Nanobody substitutions against a Maricaulis Rap1a-domain protein

The target is a Rap1a immunity protein domain-containing protein from Maricaulis, possibly just one domain of it: MPAPALLASLLFVQPVTAGFSEDPAQASIWLQQACRIQQVGYSGGVPVDHTEFCTCFDRNLREASTDDVYRVFALGSQGAVREQGLIEDWESARDTAAAEAGAMAPEVQASFTTILQSSLMACMNFSFQGE

The starting nanobody, numbered sequentially like the target, is: QVQLVESGGGSVQPGESLRLSCQASGRISGDVEAAWYRQAPGKQRELVARIRGDGSTDYGDSAWGRFTISRDNTRNTVYLQMTSLNVEDTAVYYCNGVFTFDPAPFIELGYWGRGTQVTVSS

Computed backbone of the complex, before any changes:
Amino acid sequence: MPAPALLASLLFVQPVTAGFSEDPAQASIWLQQACRIQQVGYSGGVPVDHTEFCTCFDRNLREASTDDVYRVFALGSQGAVREQGLIEDWESARDTAAAEAGAMAPEVQASFTTILQSSLMACMNFSFQGE
Amino acid sequence: QVQLVESGGGSVQPGESLRLSCQASGRISGDVEAAWYRQAPGKQRELVARIRGDGSTDYGDSAWGRFTISRDNTRNTVYLQMTSLNVEDTAVYYCNGVFTFDPAPFIELGYWGRGTQVTVSS
């Protein structure tokens, strides 16, 4: 197993879109799955208990985001849940999210926190309360 | 965007020490962790040291007992102090930073520096 294969792998990892779907429907699946995992960590229960909240959150993110911003949120969310997510190579997902975000205009990047905050707040009425 | 810049690499003799620095710049939000990785020719990139936001650390097997990762938050800089260097430590050393956004860490973004060469030869 010669070293050139590892160098070739690094070259193939460089393209930001080569390893991940660009379909917004797939991004929605990634976002909602990661959301449910994170909500179990915050509020308890099991993932299905968080379906209403995470459906609302995903819808709000999709409505507030261009396709490229939404994709960054989806890949970054899989990076945040790591081994628990749907993307096996979650480190590449968060690296790709960072590279794609970095290619955006500064004002777009500055809007990420506001989009995330507003979308969370819009959906608090659907929050699961375990105890 | 976040940019990570490594410095402090160079050529040294076995037994000598080096201190690597990784300075982060740009719009930094929530700091999740920072790490040093290295890649020698013909080998896979491997973890050298990691420091988390709470200050806890992990070390790779090759670094244990010889290398120390530390952070200076006032300078947005992570250091790798390397001692007792030997020829097997020759590699490009990469800084990795992982960041998130307030108020909740729903996403993580991973950033890499371009690397700094460390060469240990007699």

All structures and binding effects here are computed predictions, not measurements.

Trial 1. Q: The nanobody changes glutamate 33 to tryptophan in CDR1 and, in CDR3, phenylalanine 106 to serine, glycine 110 to tryptophan and tyrosine 111 to phenylalanine. Glu33 forms a salt bridge with target Arg82, while Phe106 lies against target Gln38, Tyr42, Phe57 and Leu120. The Gly110 backbone hydrogen-bonds to target Arg94, and Tyr111 touches target Ala98. Would you keep this variant or drop it? A: Drop it; predicted binding suffers badly, and no reliable pose emerges. Lost charge, lost hydrophobic surface or added bulk could each be responsible.

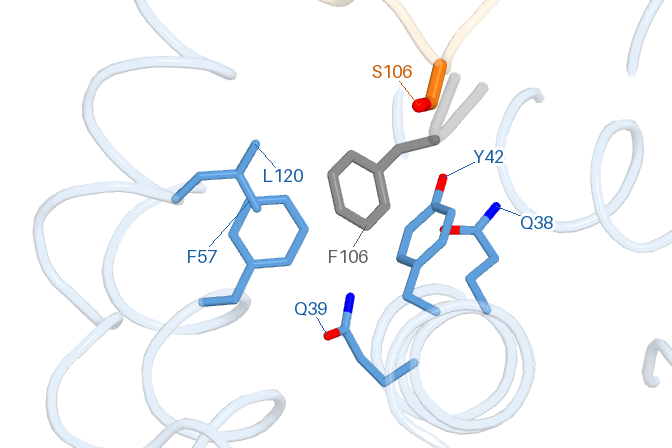
Phenylalanine 106 to serine, overlaid on the parent's pose near target Gln38, Tyr42 and Phe57, with the old side chain gray, the new one orange and target residues blue. In every panel, a dashed line is a polar contact in that particular model; the discussion ignores those that don't recur across predictions.

Trial 2. Q: Take arginine 27 to asparagine, phenylalanine 106 to aspartate, isoleucine 107 to leucine and glycine 110 to tyrosine. Arg27 in CDR1 has no lasting contact, Phe106 and Gly110 sit as before, and Ile107 rests on target Phe73, Gly76 and Ser77. In which direction does this push binding? A: Steeply downward in the prediction, with the placement uncertain. A charge in the largely hydrophobic patch around target Phe57 is one plausible cause among several.

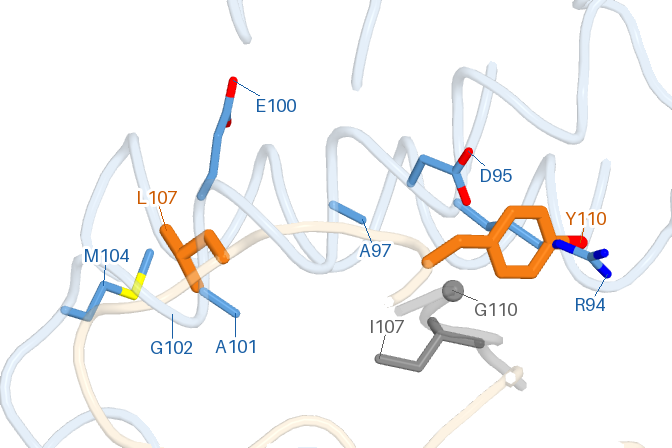
Glycine 110 to tyrosine and isoleucine 107 to leucine, overlaid on the parent's pose, with target Arg94, Asp95 and Ala97.

Trial 3. Q: Pro103 in CDR3 leans on target Gln117. Can you tell me whether proline 103 to histidine improves or worsens binding? A: It improves predicted binding, and this variant becomes the parent. His103 only grazes target Gln117, and the nanobody's Phe106 stops pressing on target Gln38, so contacts don't explain the gain. Removing proline's constraining ring may let the loop settle differently.

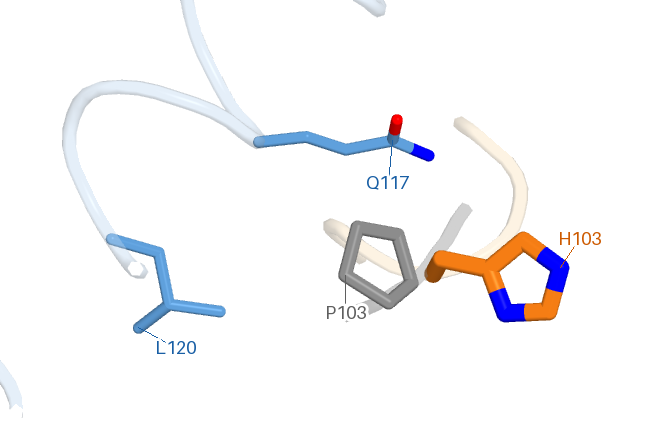
Proline 103 to histidine, with target Gln117 and Leu120.

Trial 4. Q: Gly110 has no side chain and meets target Arg94 backbone to backbone. Would you keep glycine 110 to leucine or drop it? A: Drop it; modelled binding falls sharply and the pose becomes unreliable. This substitution stands alone, so the loss belongs to it. A bulky, greasy side chain probably fits poorly so near the target's backbone and its charged Arg94 and Asp95.

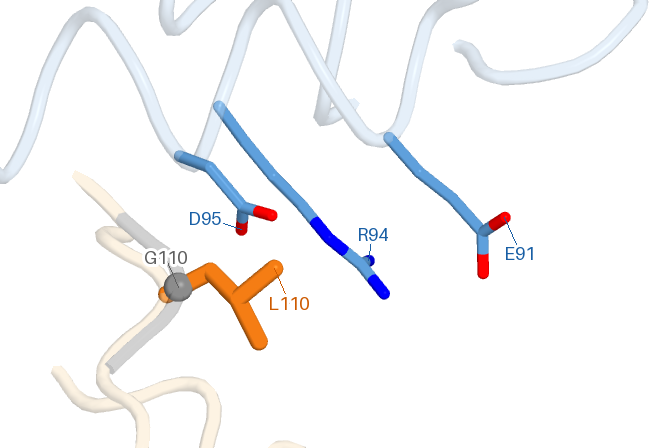
Glycine 110 to leucine, overlaid on the parent's pose, with target Glu91, Arg94 and Asp95.

Trial 5. Q: Phe101 in CDR3 nestles against target Phe112 and Leu116, and Tyr111 covers target Ala98. Which way do phenylalanine 101 to tryptophan and tyrosine 111 to histidine push binding? A: Far downward, by prediction, with no dependable pose. Tryptophan may be too large for its hydrophobic spot, or histidine too polar a cover for alanine; the trial cannot separate the two.

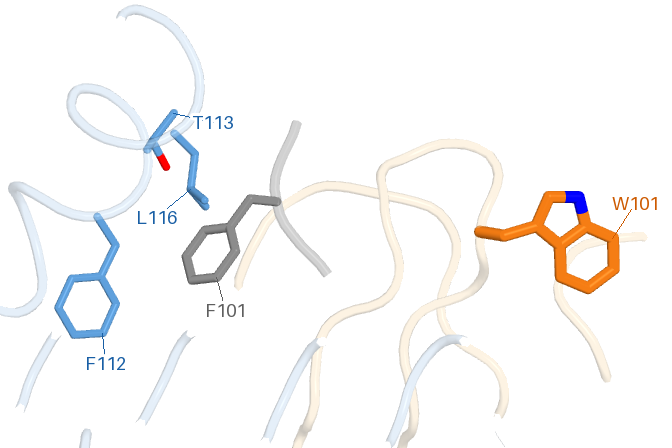
Phenylalanine 101 to tryptophan, overlaid on the parent's pose, with target Phe112, Thr113 and Leu116.

Trial 6. Q: Val98 in CDR3 touches target Arg94, and His103 skims target Gln117. Do valine 98 to isoleucine and histidine 103 to aspartate improve or worsen binding? A: They greatly worsen predicted binding, leaving the nanobody's position unclear. The extra carbon might crowd target Arg94, or a negative charge beside the nanobody's own Asp102 might disturb the loop.

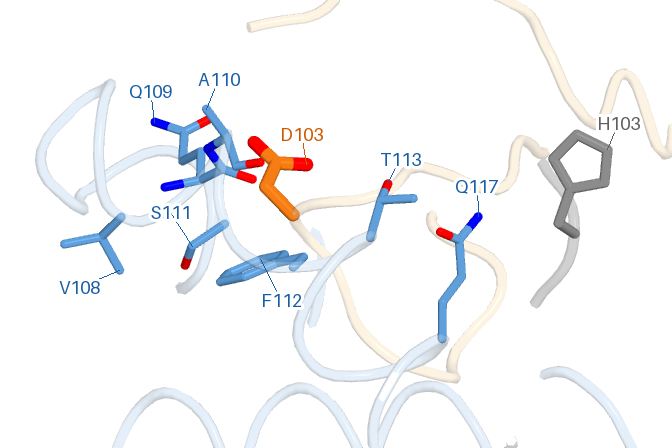
Histidine 103 to aspartate, overlaid on the parent's pose, with target Phe112, Thr113 and Gln117.

Trial 7. Q: Consider glutamate 108 to tryptophan, leucine 109 to tyrosine, glycine 110 to arginine and tyrosine 111 to histidine. Glu108 forms salt bridges with target Arg82 and Arg94, touches target Ala80 and bonds backbone to backbone with target Gly76. Leu109 lies on target Ala97 and Ala98, with Gly110 and Tyr111 next along that helix. Keep or drop? A: Drop it; computed binding is much weaker, without a trustworthy pose. Removing an acid and adding a base near the target's arginines is a likely cost, though the added bulk may matter too.

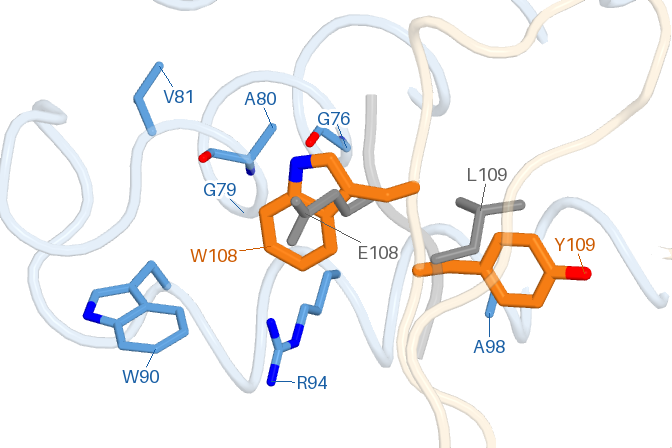
Glutamate 108 to tryptophan and leucine 109 to tyrosine, overlaid on the parent's pose, with target Gly76, Ala80, Arg94 and Ala98.

Trial 8. Q: The same stretch, running from target Arg82 and Arg94 to Ala98, now takes glutamate 108 to serine, leucine 109 to tyrosine, glycine 110 to serine and tyrosine 111 to aspartate. Where does binding go? A: Far downward in the model, and the pose is uncertain. Ser108 cannot form salt bridges, and aspartate is a poor partner for alanine, but no single substitution can be blamed.

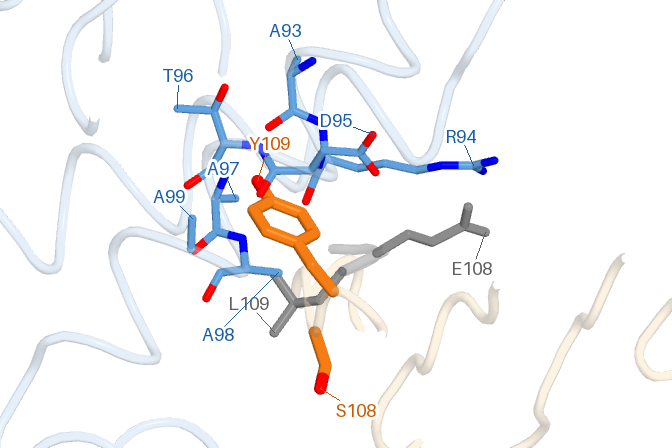
Glutamate 108 to serine and leucine 109 to tyrosine, overlaid on the parent's pose, with target Arg94, Ala97 and Ala98.

Trial 9. Q: Ala104 in CDR3 sets its methyl group against target Leu116. Can you tell me whether alanine 104 to leucine helps or harms binding? A: It harms predicted binding severely, and no convincing pose remains. Although leucine suits a hydrophobic neighbour chemically, the loop probably lies too close to this helix to accommodate it.

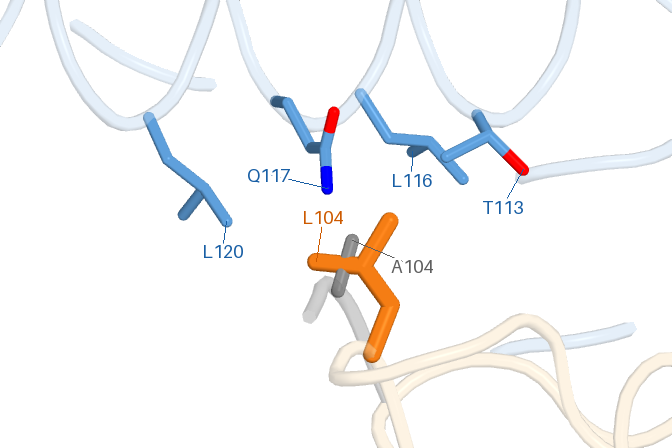
Alanine 104 to leucine, with target Thr113, Leu116, Gln117 and Leu120.

Trial 10. Q: Phe106 contacts target Tyr42, Phe57 and Leu120 and makes a backbone hydrogen bond to target Gln38, while Gly110 bonds to target Arg94. Would you keep phenylalanine 106 to leucine with glycine 110 to asparagine? A: Drop the pair; predicted binding suffers heavily and the placement is doubtful. Leucine may fit the patch poorly, or asparagine, though polar, may be too big for position 110.

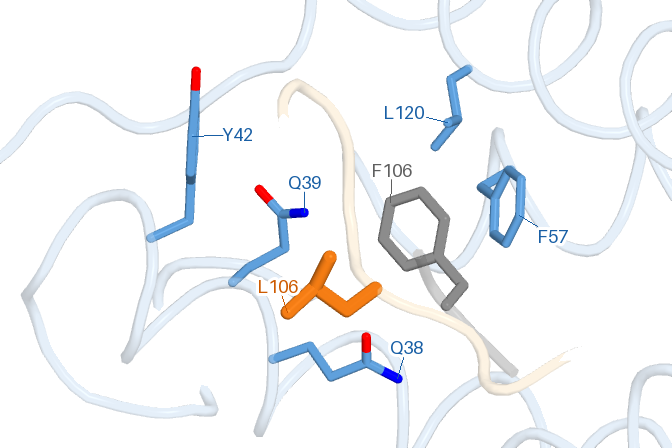
Phenylalanine 106 to leucine, with target Gln38, Tyr42, Phe57 and Leu120.

Trial 11. Q: Now come aspartate 102 to asparagine, isoleucine 107 to tyrosine, glutamate 108 to valine and tyrosine 111 to valine. Asp102 brushes target Thr113 and Gln117, Ile107 lies by target Phe73, Glu108 pairs with target Arg82 and Arg94, and Tyr111 meets target Ala98. In which direction does binding move? A: Sharply downward, as modelled, with no secure pose. The salt bridges from position 108 are again impossible, and tyrosine may overfill the space at 107; either could contribute.

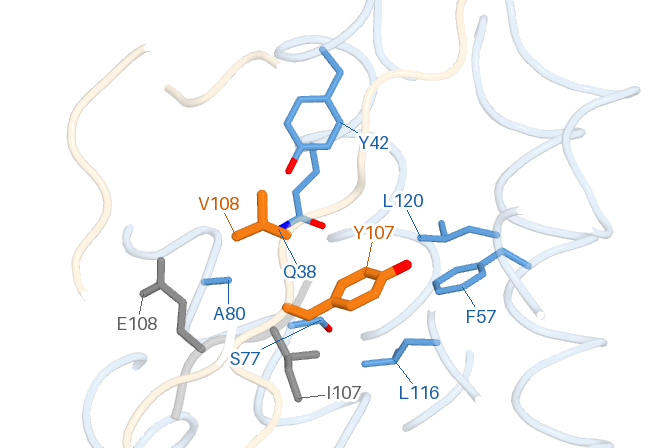
Isoleucine 107 to tyrosine and glutamate 108 to valine, with target Phe57, Ser77, Ala80 and Leu116.

Trial 12. Q: His103 makes only glancing contact with target Gln117. Does histidine 103 to threonine improve or worsen binding? A: It worsens predicted binding greatly, and the pose is no longer dependable. So faint a contact cannot explain this. Threonine branches right beside the backbone and may favor a different loop shape.

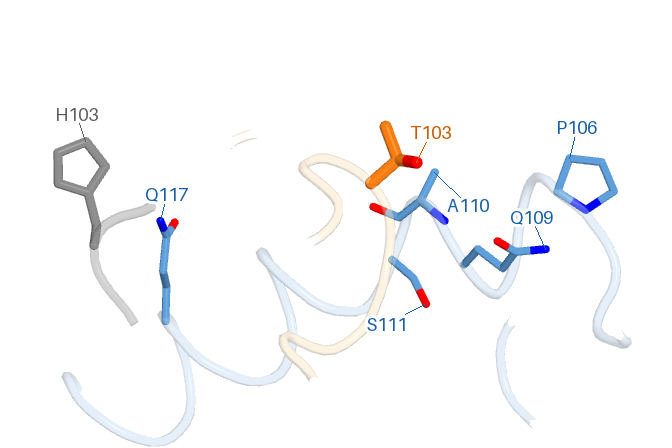
Histidine 103 to threonine, overlaid on the parent's pose, with target Gln109, Ser111 and Gln117.

Trial 13. Q: Pro105 in CDR3 just brushes target Gln38 and Tyr42. Would you keep proline 105 to serine or drop it? A: Drop it; expected binding falls a long way, with no clear placement. Little direct contact is at stake, so this proline probably serves to shape the loop that presents Phe106 and Ile107.

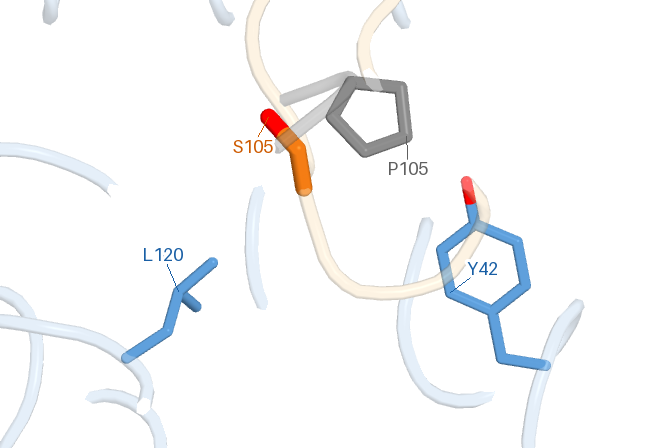
Proline 105 to serine, with target Tyr42 and Leu120.

Trial 14. Q: Phe106 sits among target Tyr42, Phe57 and Leu120, and Ile107 against target Phe73, Gly76 and Ser77. Which way do phenylalanine 106 to leucine and isoleucine 107 to threonine push binding? A: Strongly downward in the prediction, and the pose is in doubt. Threonine offers target Phe73 less hydrophobic surface, but Leu106 features in an earlier loss too, so both remain suspects.

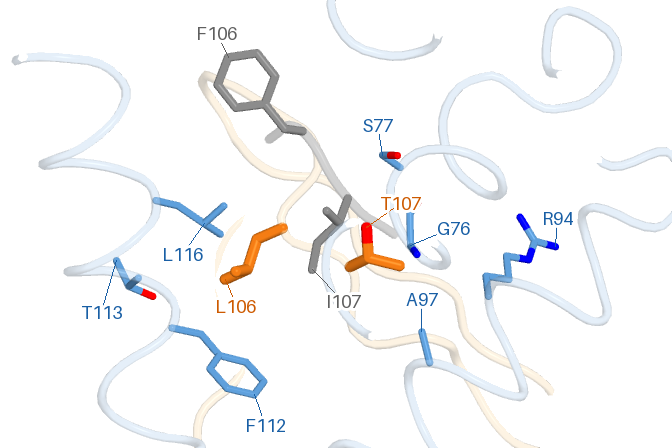
Phenylalanine 106 to leucine and isoleucine 107 to threonine, overlaid on the parent's pose, with target Gly76, Ser77 and Leu116.

Trial 15. Q: Gly53 in CDR2 has no lasting contact, and Gly110 bonds through its backbone to target Arg94. Can you tell me whether glycine 53 to arginine with glycine 110 to serine improves or worsens binding? A: The pair improves predicted binding and gives the new parent. Ser110 keeps the backbone bond, fits against target Arg94 and Asp95, and hydrogen-bonds to Asp95, on which the nanobody's framework Trp112 now also rests. Arg53 finds no steady partner, so the small polar serine is the likelier cause, though it is not tested alone. Its presence in trial 8 suggests that it cannot offset damage to its neighbours.

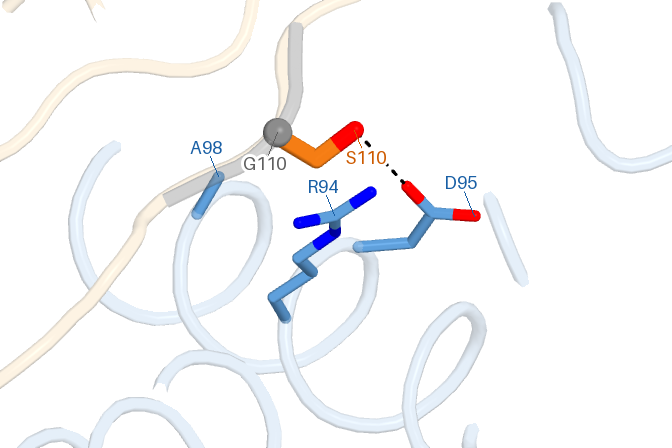
Glycine 110 to serine, with target Arg94, Asp95 and Ala98.

Trial 16. Q: Take isoleucine 28 to threonine, aspartate 31 to leucine, histidine 103 to glycine and phenylalanine 106 to valine. Ile28 and Asp31 in CDR1 make no regular contact, His103 grazes target Gln117, and Phe106 in this parent lies against target Gln38 and Phe57. Keep or drop? A: Keep it; predicted binding improves, and all four substitutions pass into the parent. Val106 retains the backbone hydrogen bond to target Gln38 but now meets target Leu116 and Leu120, and the nanobody's Ala104 gains contact with target Gln117. Gly103 still only skims that residue, while Thr28 and Leu31 have no steady partners. Flexible glycine and compact valine may together seat the loop against this helix, though no substitution can claim the credit.

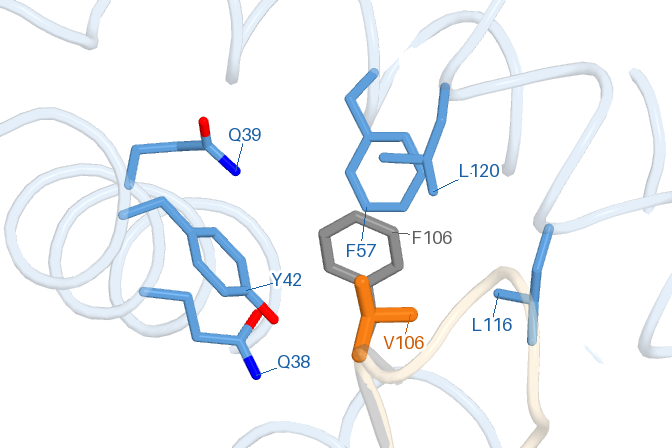
Phenylalanine 106 to valine, with target Gln38, Phe57, Leu116 and Leu120.

Trial 17. Q: Gly103 makes only a passing contact with target Gln117. In which direction does glycine 103 to leucine push binding? A: Downward in the prediction, so the parent stays. Leu103 settles on target Leu116 and Gln117, but the nanobody's Ala104 leaves both for target Tyr42. Its Val106 also loses target Leu116, and its Pro105 gains target Cys35 and Phe57. Leucine apparently wins its contacts by displacing its neighbours.

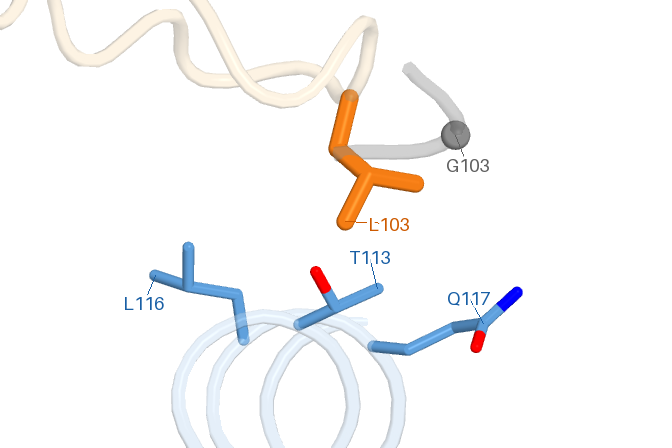
Glycine 103 to leucine, with target Thr113, Leu116 and Gln117.

The best design is the trial 16 variant, which has a confidently modelled interface and is predicted to bind far better than the start. It carries isoleucine 28 to threonine, aspartate 31 to leucine, glycine 53 to arginine, proline 103 to glycine, phenylalanine 106 to valine and glycine 110 to serine: QVQLVESGGGSVQPGESLRLSCQASGRTSGLVEAAWYRQAPGKQRELVARIRRDGSTDYGDSAWGRFTISRDNTRNTVYLQMTSLNVEDTAVYYCNGVFTFDGAPVIELSYWGRGTQVTVSS

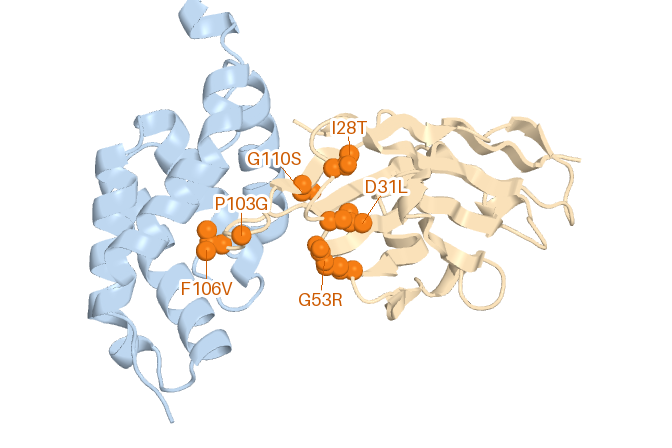
The whole final complex, with the target pale blue, the nanobody pale orange and side chains that differ from the start as orange spheres.

What does this target want? The predictions favor an interface carried mainly by CDR3, with closely fitting hydrophobic side chains: Phe101 on target Phe112 and Leu116, little Ala104 on target Leu116 and Gln117, Val106 on target Leu116 and Leu120, and Ile107 on target Phe73. Val98 rests on target Arg94, while Leu109 and Tyr111 lie over target Ala98.

At the charged part of the site, they favor the acids Glu33 and Glu108 facing target Arg82 and Arg94, and a small hydrogen-bonding Ser110 beside framework Trp112 at target Asp95. Backbone hydrogen bonds from nanobody positions 106, 108 and 110 hold the loop in place. Proline at 105 and glycine or histidine at 103 appear to matter through loop shape.

The clearest things to avoid, each predicted to weaken binding on its own, are leucine at 103, 104 or 110, threonine at 103 and serine at 105. Replacing Glu108 or Ile107, or making position 106 polar, also looks unfavorable, though that evidence comes only from combined substitutions.